# Substitutions in a minibinder against phosphoribosylglycinamide formyltransferase

The target is a Bacillota phosphoribosylglycinamide formyltransferase, an enzyme of purine biosynthesis.

Target sequence: MSKMVKAAVFASGTGSNFDVIMNTEDLACEITLLVCDNPEAQVIQKANKYGVAVFVFNPKDYPSKKAYEQQIVKKLQEAGISWIFLAGYMRIAGPVLLGAFENKIVNIHPSLLPAFPGKDAIGQAFKAGVKITGVTVHFIDEGIDTGPIIAQVPVTVLTGDTETELKERIQKTEHQLYPKVINQLIQAK

The site combines a proline-rich loop with an exposed stretch of backbone leading into a strand. The 91-residue minibinder meets it mainly through its own strands.

Starting binder sequence: DEYLEKLIDNVLEALKNGDSEGIEAVVTVDKKGKQILAQLTTKGEWQVTSSDDANKGPKKITNKQLIDIIKKARKNKNKITVMATEEFLNR

The two are predicted to dock like this:
């Protein structure tokens, strides 16, 4: 019998993608740990509701990124985690995390990468006046949003959109795309 | 892929004629994973971003420059993805 693959979700805020992942009936892996860098984040209560173990840390309580990533890696290894799915995680992954989980860290970004990397990608696309933006799922490497692309889906910027309306449309696309890509990655073996 | 080759031909022909209607974005990926994204703006201008220098922001390009990017990608057998309206995709 195959053993179910265990994965962690990293998040910093509301956890809308985490919510959708946890409500995906045919998810091909088990989410057994939430890692959160913000003790005030709503996602923590969502993880408790789902019965998912939580590791909460505050980066300011550590002398360095190396220090808190060593703790993260320890928690991940103790939980038997094979995959990391970033979903609104605001810290840049450093060498400790990258080295321990090479080619196993996946991110979802609300643009058509390589356009509009980094913070506020939705606002950047809106201000740039593009007709189409999108959602990108990609592997994490040392750069900001520079890892190999796994999947991309376009999202139309409609005439008369507010930035909020565009954000909502992008979020709906993220919610459809990320569980699908997660399953594809797990089942590709 | 015969469909993809015809689609690329249609894109190149439209761009040569100064017509971007229905074409929204073109992505190329080379064998080393370098990505070039061209996006059409609501003002009818093309903007390009390369994975090598994405932090510098998008750069305006002409239709002719985009044609050259696509032709080079095709010659090198790079992956080309066209994002367009359903009407354009079905030509």
């Amino acid at each position: 019998m195959s053993k179910m693959v265990k994965a962690a979700v990293f998040a910093s805020g509301t956890g809308s993608n985490f919510d959708v992942i946890m409500n995906t009936e045919d998810l091909a892996c088990e989410i057994t740990l939430l890692v959160c860098d913000n003790p005030e984040a709503q996602v923590i209560q969502k993880a408790n509701k789902y019965g998912v173990a939580v590791f909460v840390f505050n980066p300011k309580d550590y002398p360095s990124k190396k220090a808190y990533e060593q703790q993260i890696v320890k928690k991940l290894q103790e939980a038997g985690i094979s995959w990391i799915f970033l979903a609104g995680y605001m810290r840049i992954a450093g060498p400790v995390l990258l080295g321990a989980f090479e080619n196993k860290i996946v991110n979802i970004h609300p643009s058509l990468l390589p356009a509009f990397p980094g913070k506020d990608a939705i606002g950047q696309a809106f201000k740039a006046g593009v007709k189409i933006t999108g959602v990108t799922v990609h592997f994490i490497d040392e750069g900001i949003d520079t890892g190999p692309i796994i999947a991309q889906v376009p999202v139309t910027v409609l005439t008369g959109d507010t930035e909020t309306e565009l954000k909502e449309r992008i979020q709906k696309t993220e919610h459809q795309l990320y569980p699908k890509v997660i399953n594809q990655l797990i089942q590709a073996k | 892929d015969e469909y993809l080759e015809k689609l690329i031909d249609n894109v190149l022909e439209a761009l040569k004629n100064g017509d971007s209607e229905g074409i929204e974005a073109v992505v190329t990926v080379d064998k080393k994973g370098k990505q070039i994204l061209a996006q059409l703006t609501t003002k009818g201008e093309w903007q390009v971003t390369s994975s090598d220098d994405a932090n510098k922001g998008p750069k305006k390009i002409t239709n002719k420059q985009l044609i050259d990017i696509i032709k080079k990608a095709r010659k090198n057998k790079n992956k080309i993805t066209v994002m367009a309206t359903e009407e354009f995709l079905n030509r």

At the outset, the binder covers target Leu112, Pro114, Ala115 and Pro117, hydrogen-bonds to the backbone between target Gly129 and Ile132, and reaches target Pro154. All structures and binding effects described here are computed, not measured.

## Design 1: Ala25Phe

Binder Ala25, in strand 1, only grazes target Ile132. Where Ala25Phe is made, predicted affinity falls steeply, and the starting sequence remains the running best. No reliable bound arrangement emerges, which suggests that there is no room for a ring here.

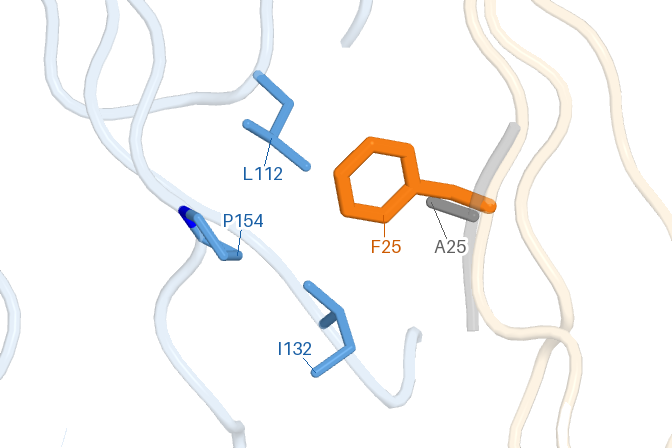
Ala25Phe is shown with the old side chain in gray, the new one in orange, and target Leu112, Ile132 and Pro154 in blue. In every panel, a dashed line is a polar contact in that particular model; only those that persist from model to model count as bonds in the text.

## Design 2: Leu40Ala

Binder Leu40, in strand 2, rests against target Lys131 and shares a backbone hydrogen bond with it. Leu40Ala is predicted to be favorable for binding and is carried forward. Alanine keeps the bond but gives up the packing, while binder Gln47 gains a hydrogen bond to the backbone of target Ala128. The main chain appears to matter more here than the side chain.

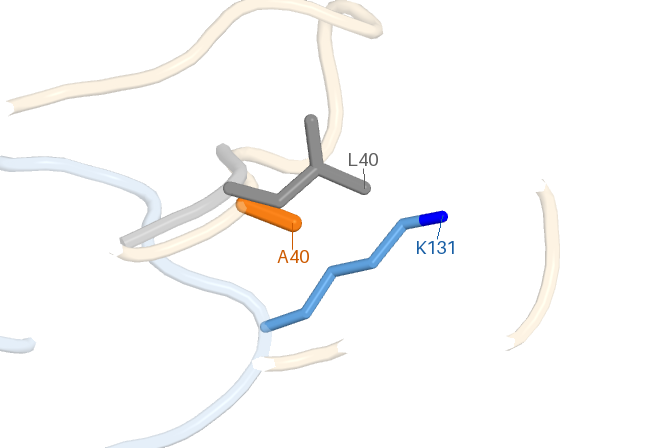
Leu40Ala is shown beside target Lys131.

## Design 3: Met83Tyr

Binder Met83, in strand 4, lies against target Leu112 and Pro154. In terms of modelled binding, Met83Tyr makes the binder superior to the running best, and it is kept. Tyrosine contacts target Ile132 and Pro154. Elsewhere, the backbone of binder Glu21 hydrogen-bonds to target Lys131, and binder Thr41 meets target Gly129. A flat, rigid ring plausibly suits this nonpolar patch better than flexible methionine.

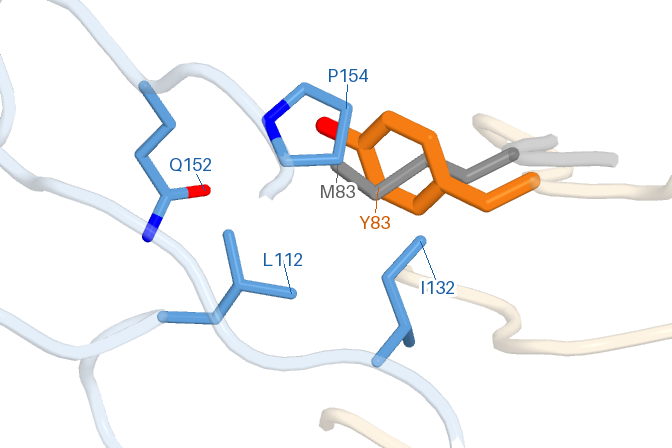
Met83Tyr is shown with target Leu112, Ile132, Gln152 and Pro154.

## Design 4: Gln35Tyr

Binder Gln35, in strand 2, touches target Pro114 and Ile149. If Gln35Tyr is applied, binding is expected to drop sharply, so the substitution is discarded. The binder can no longer be placed with confidence, perhaps because the long, rigid side chain does not fit beside the target loop.

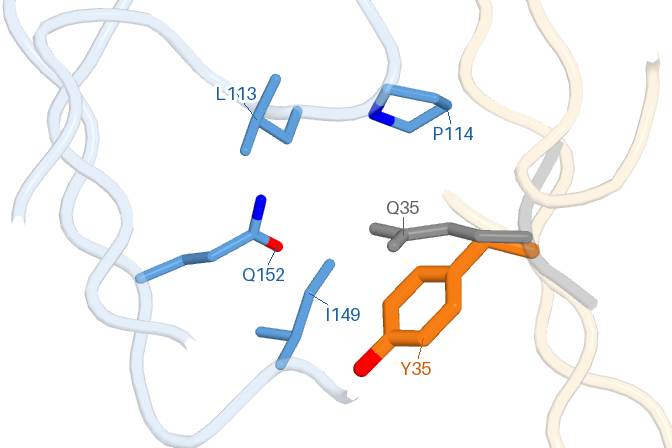
Gln35Tyr is shown with target Leu113, Pro114, Ile149 and Gln152.

## Design 5: Lys71Glu

Binder Lys71, in helix 2, has no lasting contact with the target. Where Lys71Glu is made, predicted affinity is preserved, and the running best stands. Glutamate is equally unengaged, so the charge reversal is probably too remote to matter.

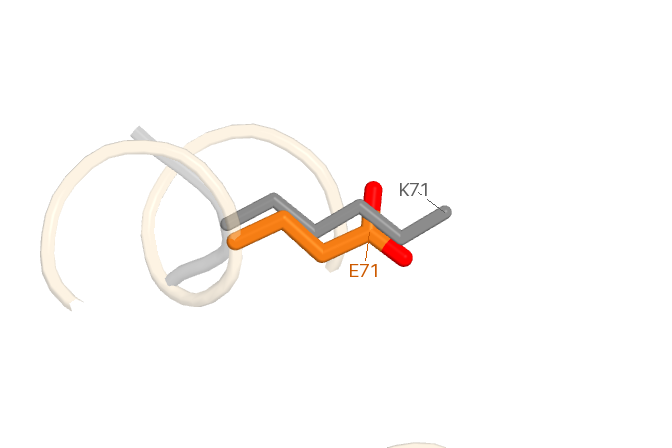
Lys71Glu is shown with no target residue close enough to draw.

## Design 6: Thr49Ala

Binder Thr49, in strand 3, sits against target Pro114 and Ala115. Thr49Ala has essentially no computed effect on binding and is not kept. Alanine touches both residues, although binder Ser51 loses target Pro114 and binder Ala54 loses target Pro117. A methyl group seems sufficient here.

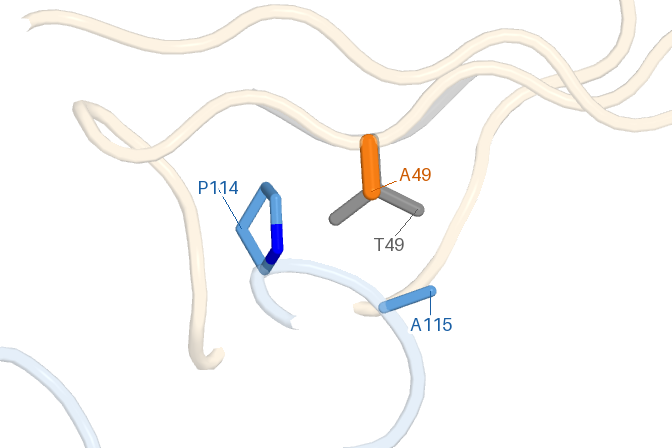
Thr49Ala is shown beside target Pro114 and Ala115.

## Design 7: Gln39Leu

Binder Gln39, in strand 2, contacts target Val130 and hydrogen-bonds to the backbone of target Ile132. In terms of predicted binding, Gln39Leu leaves the binder on par with the running best, so glutamine stays. Leucine lies against target Phe116 and Val130, and the added nonpolar contact may offset the lost bond.

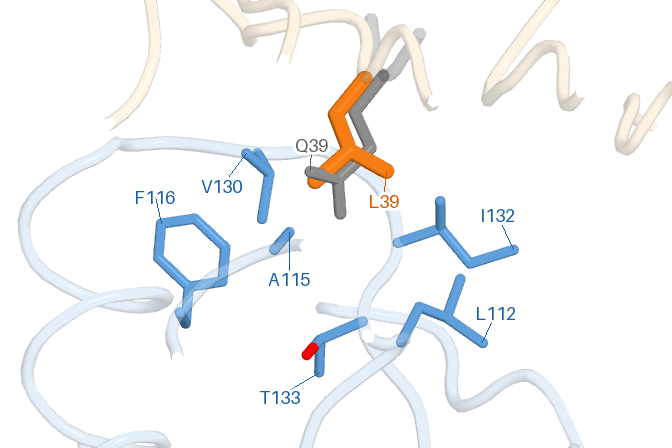
Gln39Leu is shown among target residues including Phe116, Val130 and Ile132.

## Design 8: Ala54Trp

Binder Ala54, in a loop, nestles against target Pro114 and Pro117. If Ala54Trp is applied, binding is expected to go down, and alanine is retained. Tryptophan reaches target Pro117, Ile144 and Thr146 but leaves Pro114. Its bulk may keep the two loops from fitting closely.

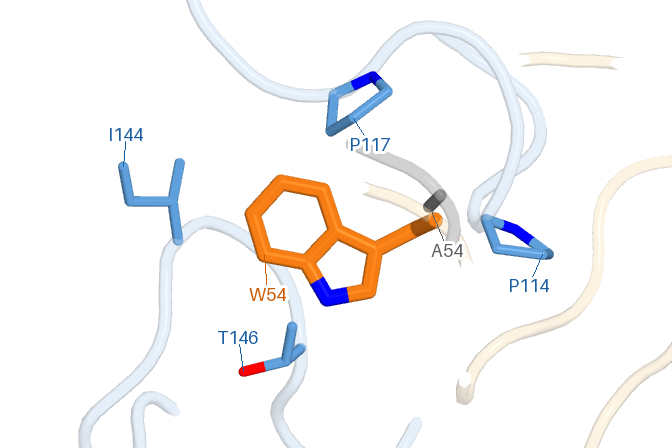
Ala54Trp is shown with target Pro114, Pro117, Ile144 and Thr146.

## Design 9: Ala40Pro

Binder Ala40 pairs with target Lys131 through a backbone hydrogen bond. Where Ala40Pro is made, modelled affinity plummets, and the substitution is dropped. No convincing complex forms. Proline lacks an amide hydrogen and distorts strands, so it probably disrupts the pairing.

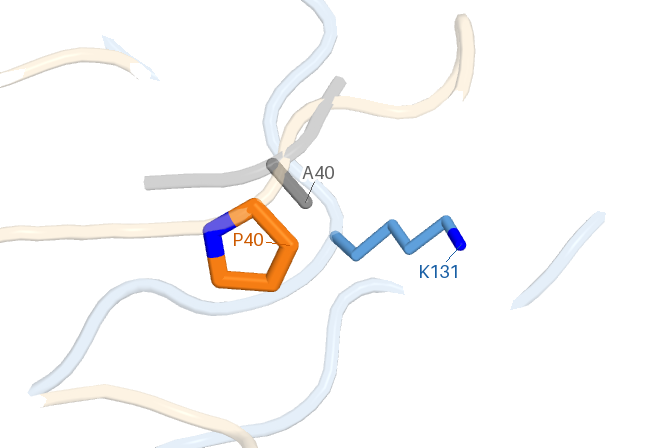
Ala40Pro is shown beside target Lys131.

## Design 10: Val27Lys

Binder Val27, in strand 1, makes no consistent target contact. Val27Lys is computed to favor binding and joins the running best. Lysine hydrogen-bonds to target Gln152 and the backbone of target Leu113, while binder Leu37 loses target Ala115. The long side chain likely carries its amine to acceptors beyond valine's reach.

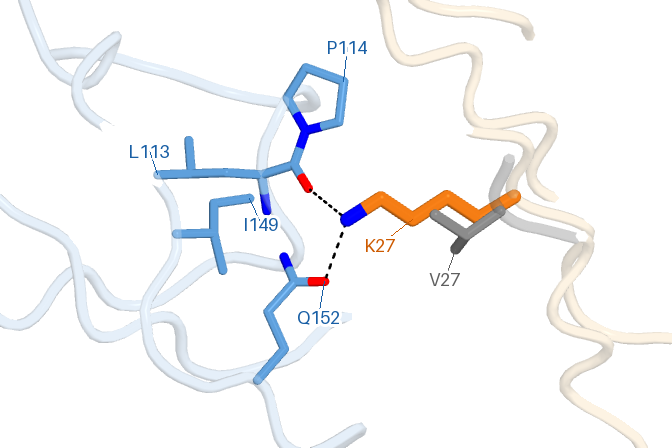
Val27Lys is shown with target Leu113, Pro114, Ile149 and Gln152.

## Design 11: Lys27Leu, Gln35Leu and Asn55Ser

Binder Lys27 bonds to target Leu113 and Gln152, binder Gln35 now touches only target Pro114, and binder Asn55, in a loop, skims target Pro117. In terms of predicted binding, the three substitutions together match the running best, and none is kept.

Binder Leu27 only brushes target Pro114 and Gln152, binder Leu35 adds target Ile149, and binder Ser55 remains marginal. Binder Ser51 loses target Pro114. New packing might compensate for the lost hydrogen bonds, but the effects cannot be separated.

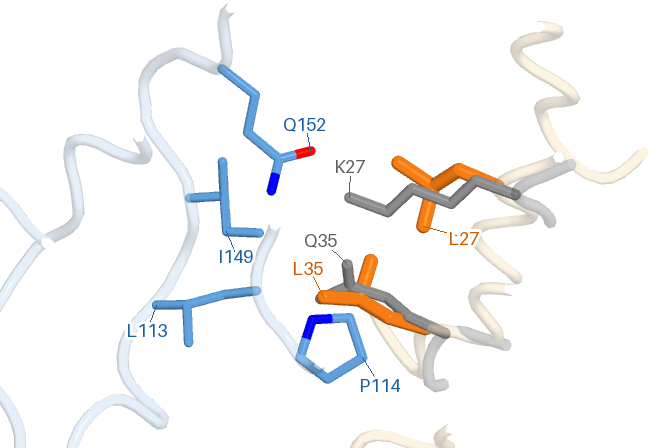
Gln35Leu and Lys27Leu are shown with target Leu113, Pro114, Ile149 and Gln152.

## Design 12: Ala25Gly, Gln47Leu and Asn55Arg

Binder Ala25 and Asn55 lightly touch target Ile132 and Pro117, respectively, and binder Gln47, in strand 3, bonds to the backbone of target Ala128. If all three substitutions are applied, binding is expected to go up, and the set is carried forward.

Binder Arg55 lies against target Pro117 and Ile144. Binder Gly25 still grazes target Ile132, and binder Leu47 only skims target Ala128 and Val130. Target Lys131 gains contact with binder Glu24 but loses its bond to binder Glu21. Arginine's reach may contribute, though no single substitution can be credited.

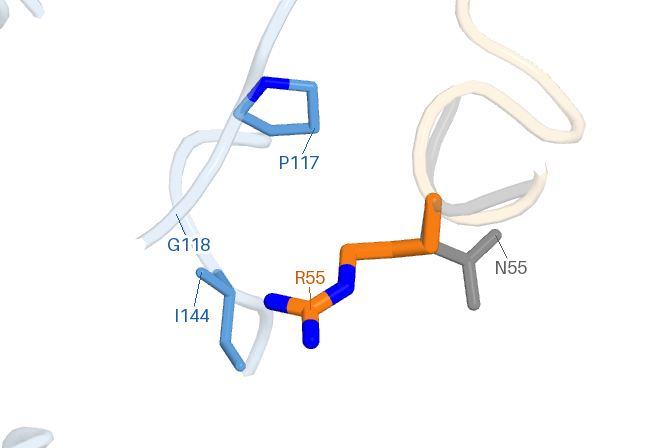
Asn55Arg is shown with target Pro117, Gly118 and Ile144.

## Design 13: Ala40Asn

Binder Ala40 holds target Lys131 through the backbone alone. Where Ala40Asn is made, computed affinity holds steady, and alanine stays. Asparagine keeps the bond and leans on that lysine, while binder Thr41 gains target Val130. These extra contacts apparently add little.

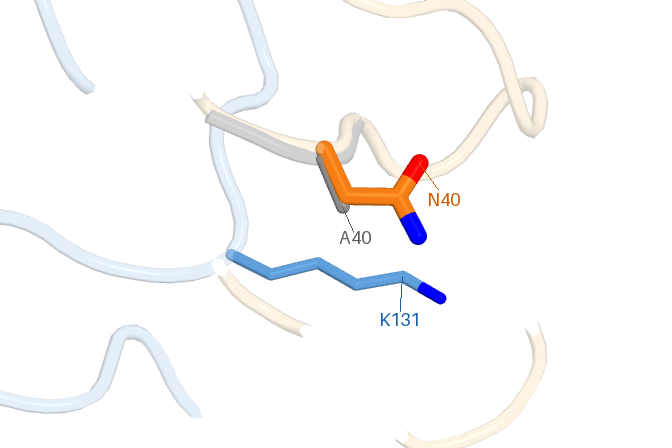
Ala40Asn is shown beside target Lys131.

## Design 14: Gln35His

Binder Gln35 rests on target Pro114. Gln35His is predicted to be neutral for binding and is not adopted. Histidine adds target Ile149, but binder Lys27 loses its bond to target Leu113, and binder Arg55 leaves target Pro117 and Ile144. Gains and losses may cancel, and this smaller ring seems to fit where tyrosine does not.

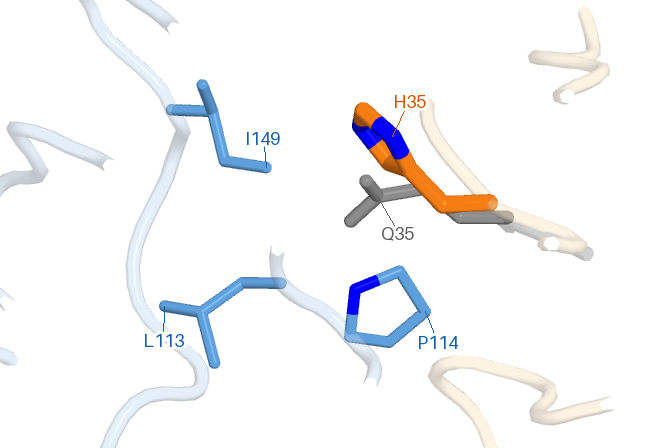
Gln35His is shown with target Leu113, Pro114 and Ile149.

## Design 15: Leu47Val

Binder Leu47 makes glancing contact with target Ala128 and Val130. In terms of modelled binding, Leu47Val is level with the running best, which stands. Valine just reaches target Val130, and binder Arg55 loses target Ile144. Neither aliphatic residue appears to contribute much at this peripheral position.

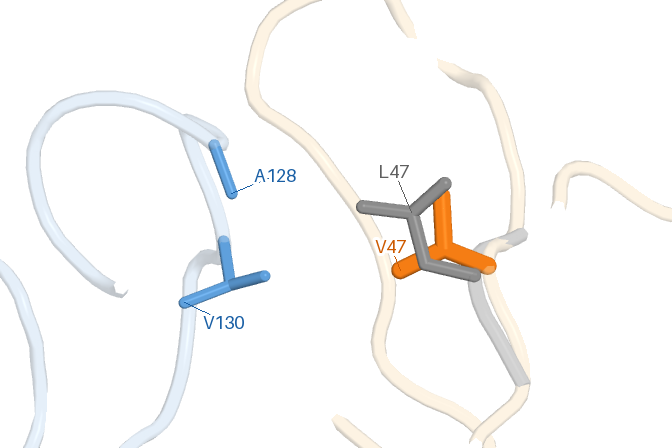
Leu47Val is shown beside target Ala128 and Val130.

## Design 16: Ala40Leu

Ala40Leu restores the starting residue where binder Ala40 bonds to the backbone of target Lys131. If it is applied, binding is expected to stay flat, so alanine remains. Leucine keeps the bond and again rests on that lysine, while binder Arg55 loses target Pro117 and Ile144. Alanine's advantage in design 2 thus seems to depend on the surrounding sequence, in a way the contacts do not explain.

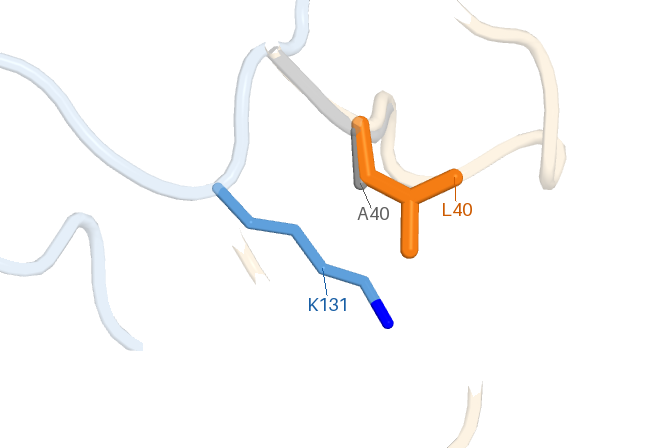
Ala40Leu is shown beside target Lys131.

## Design 17: Gln35Met

Binder Gln35 contacts target Pro114. Where Gln35Met is made, predicted affinity is about the same, and glutamine is retained. Methionine spans target Pro114 and Ile149, while binder Lys27 loses its bond to target Leu113 and binder Arg55 loses target Pro117. The flexible chain probably fits, but merely trades one contact for others.

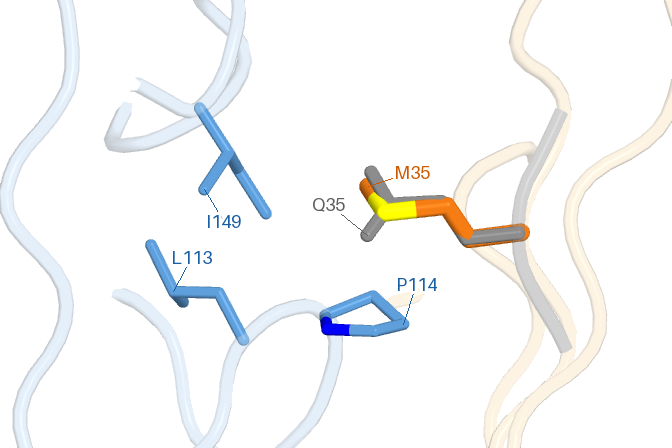
Gln35Met is shown with target Leu113, Pro114 and Ile149.

## Design 18: Leu37Tyr

Binder Leu37, in strand 2, sits against target Leu112 and Pro114. Leu37Tyr is computed to be unfavorable for binding and is set aside. Tyrosine keeps both contacts and adds target Ala115, so contacts alone do not explain the decline. Crowding or burial of the hydroxyl may be responsible.

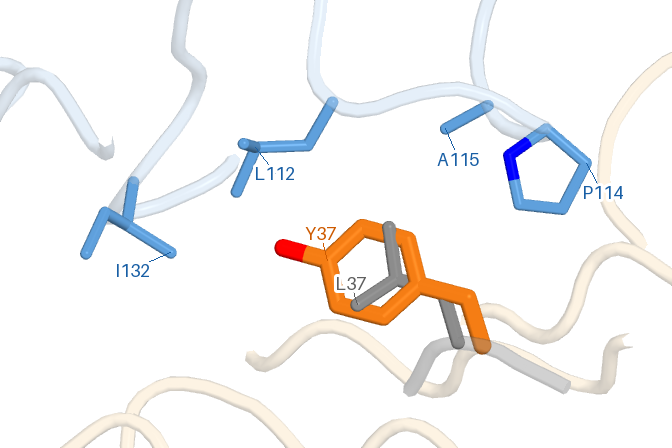
Leu37Tyr is shown with target Leu112, Pro114, Ala115 and Ile132.

## Overall best design

Design 12 is the overall best, carrying Ala25Gly, Val27Lys, Leu40Ala, Gln47Leu, Asn55Arg and Met83Tyr. It is predicted to bind far better than the start, with a confidently modelled interface.

Final binder sequence: DEYLEKLIDNVLEALKNGDSEGIEGVKTVDKKGKQILAQATTKGEWLVTSSDDARKGPKKITNKQLIDIIKKARKNKNKITVYATEEFLNR

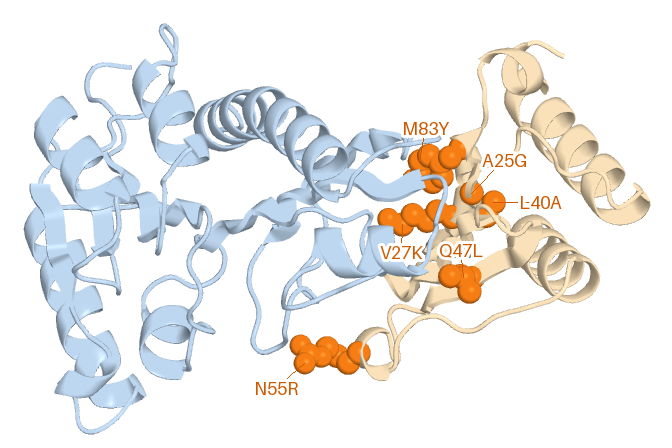
The final complex shows the target in pale blue, the binder in pale orange, and side chains that differ from the start as orange spheres.

## What this target wants from a binder

The predictions favor backbone pairing of binder positions 40 and 42 with target Lys131 and Gly129. Alanine, asparagine and leucine all serve at position 40 in the final sequence. Alongside, they favor binder Leu37 against target Leu112 and Pro114, and binder Tyr83 over target Leu112, Ile132 and Pro154.

At binder position 27, lysine is preferred to valine and reaches target Leu113 and Gln152, although a combination containing leucine does as well. Binder Gly25, Leu47 and Arg55 are supported only as a set. Small residues suit binder positions 49 and 54 against the proline-rich loop, position 39 accepts glutamine or leucine, and position 35 tolerates several medium-sized side chains.

The predictions argue most strongly against proline at binder position 40, phenylalanine at 25 and tyrosine at 35, and also against tyrosine at 37 and tryptophan at 54. Of the positions tested with a large aromatic residue, only 83 is predicted to benefit.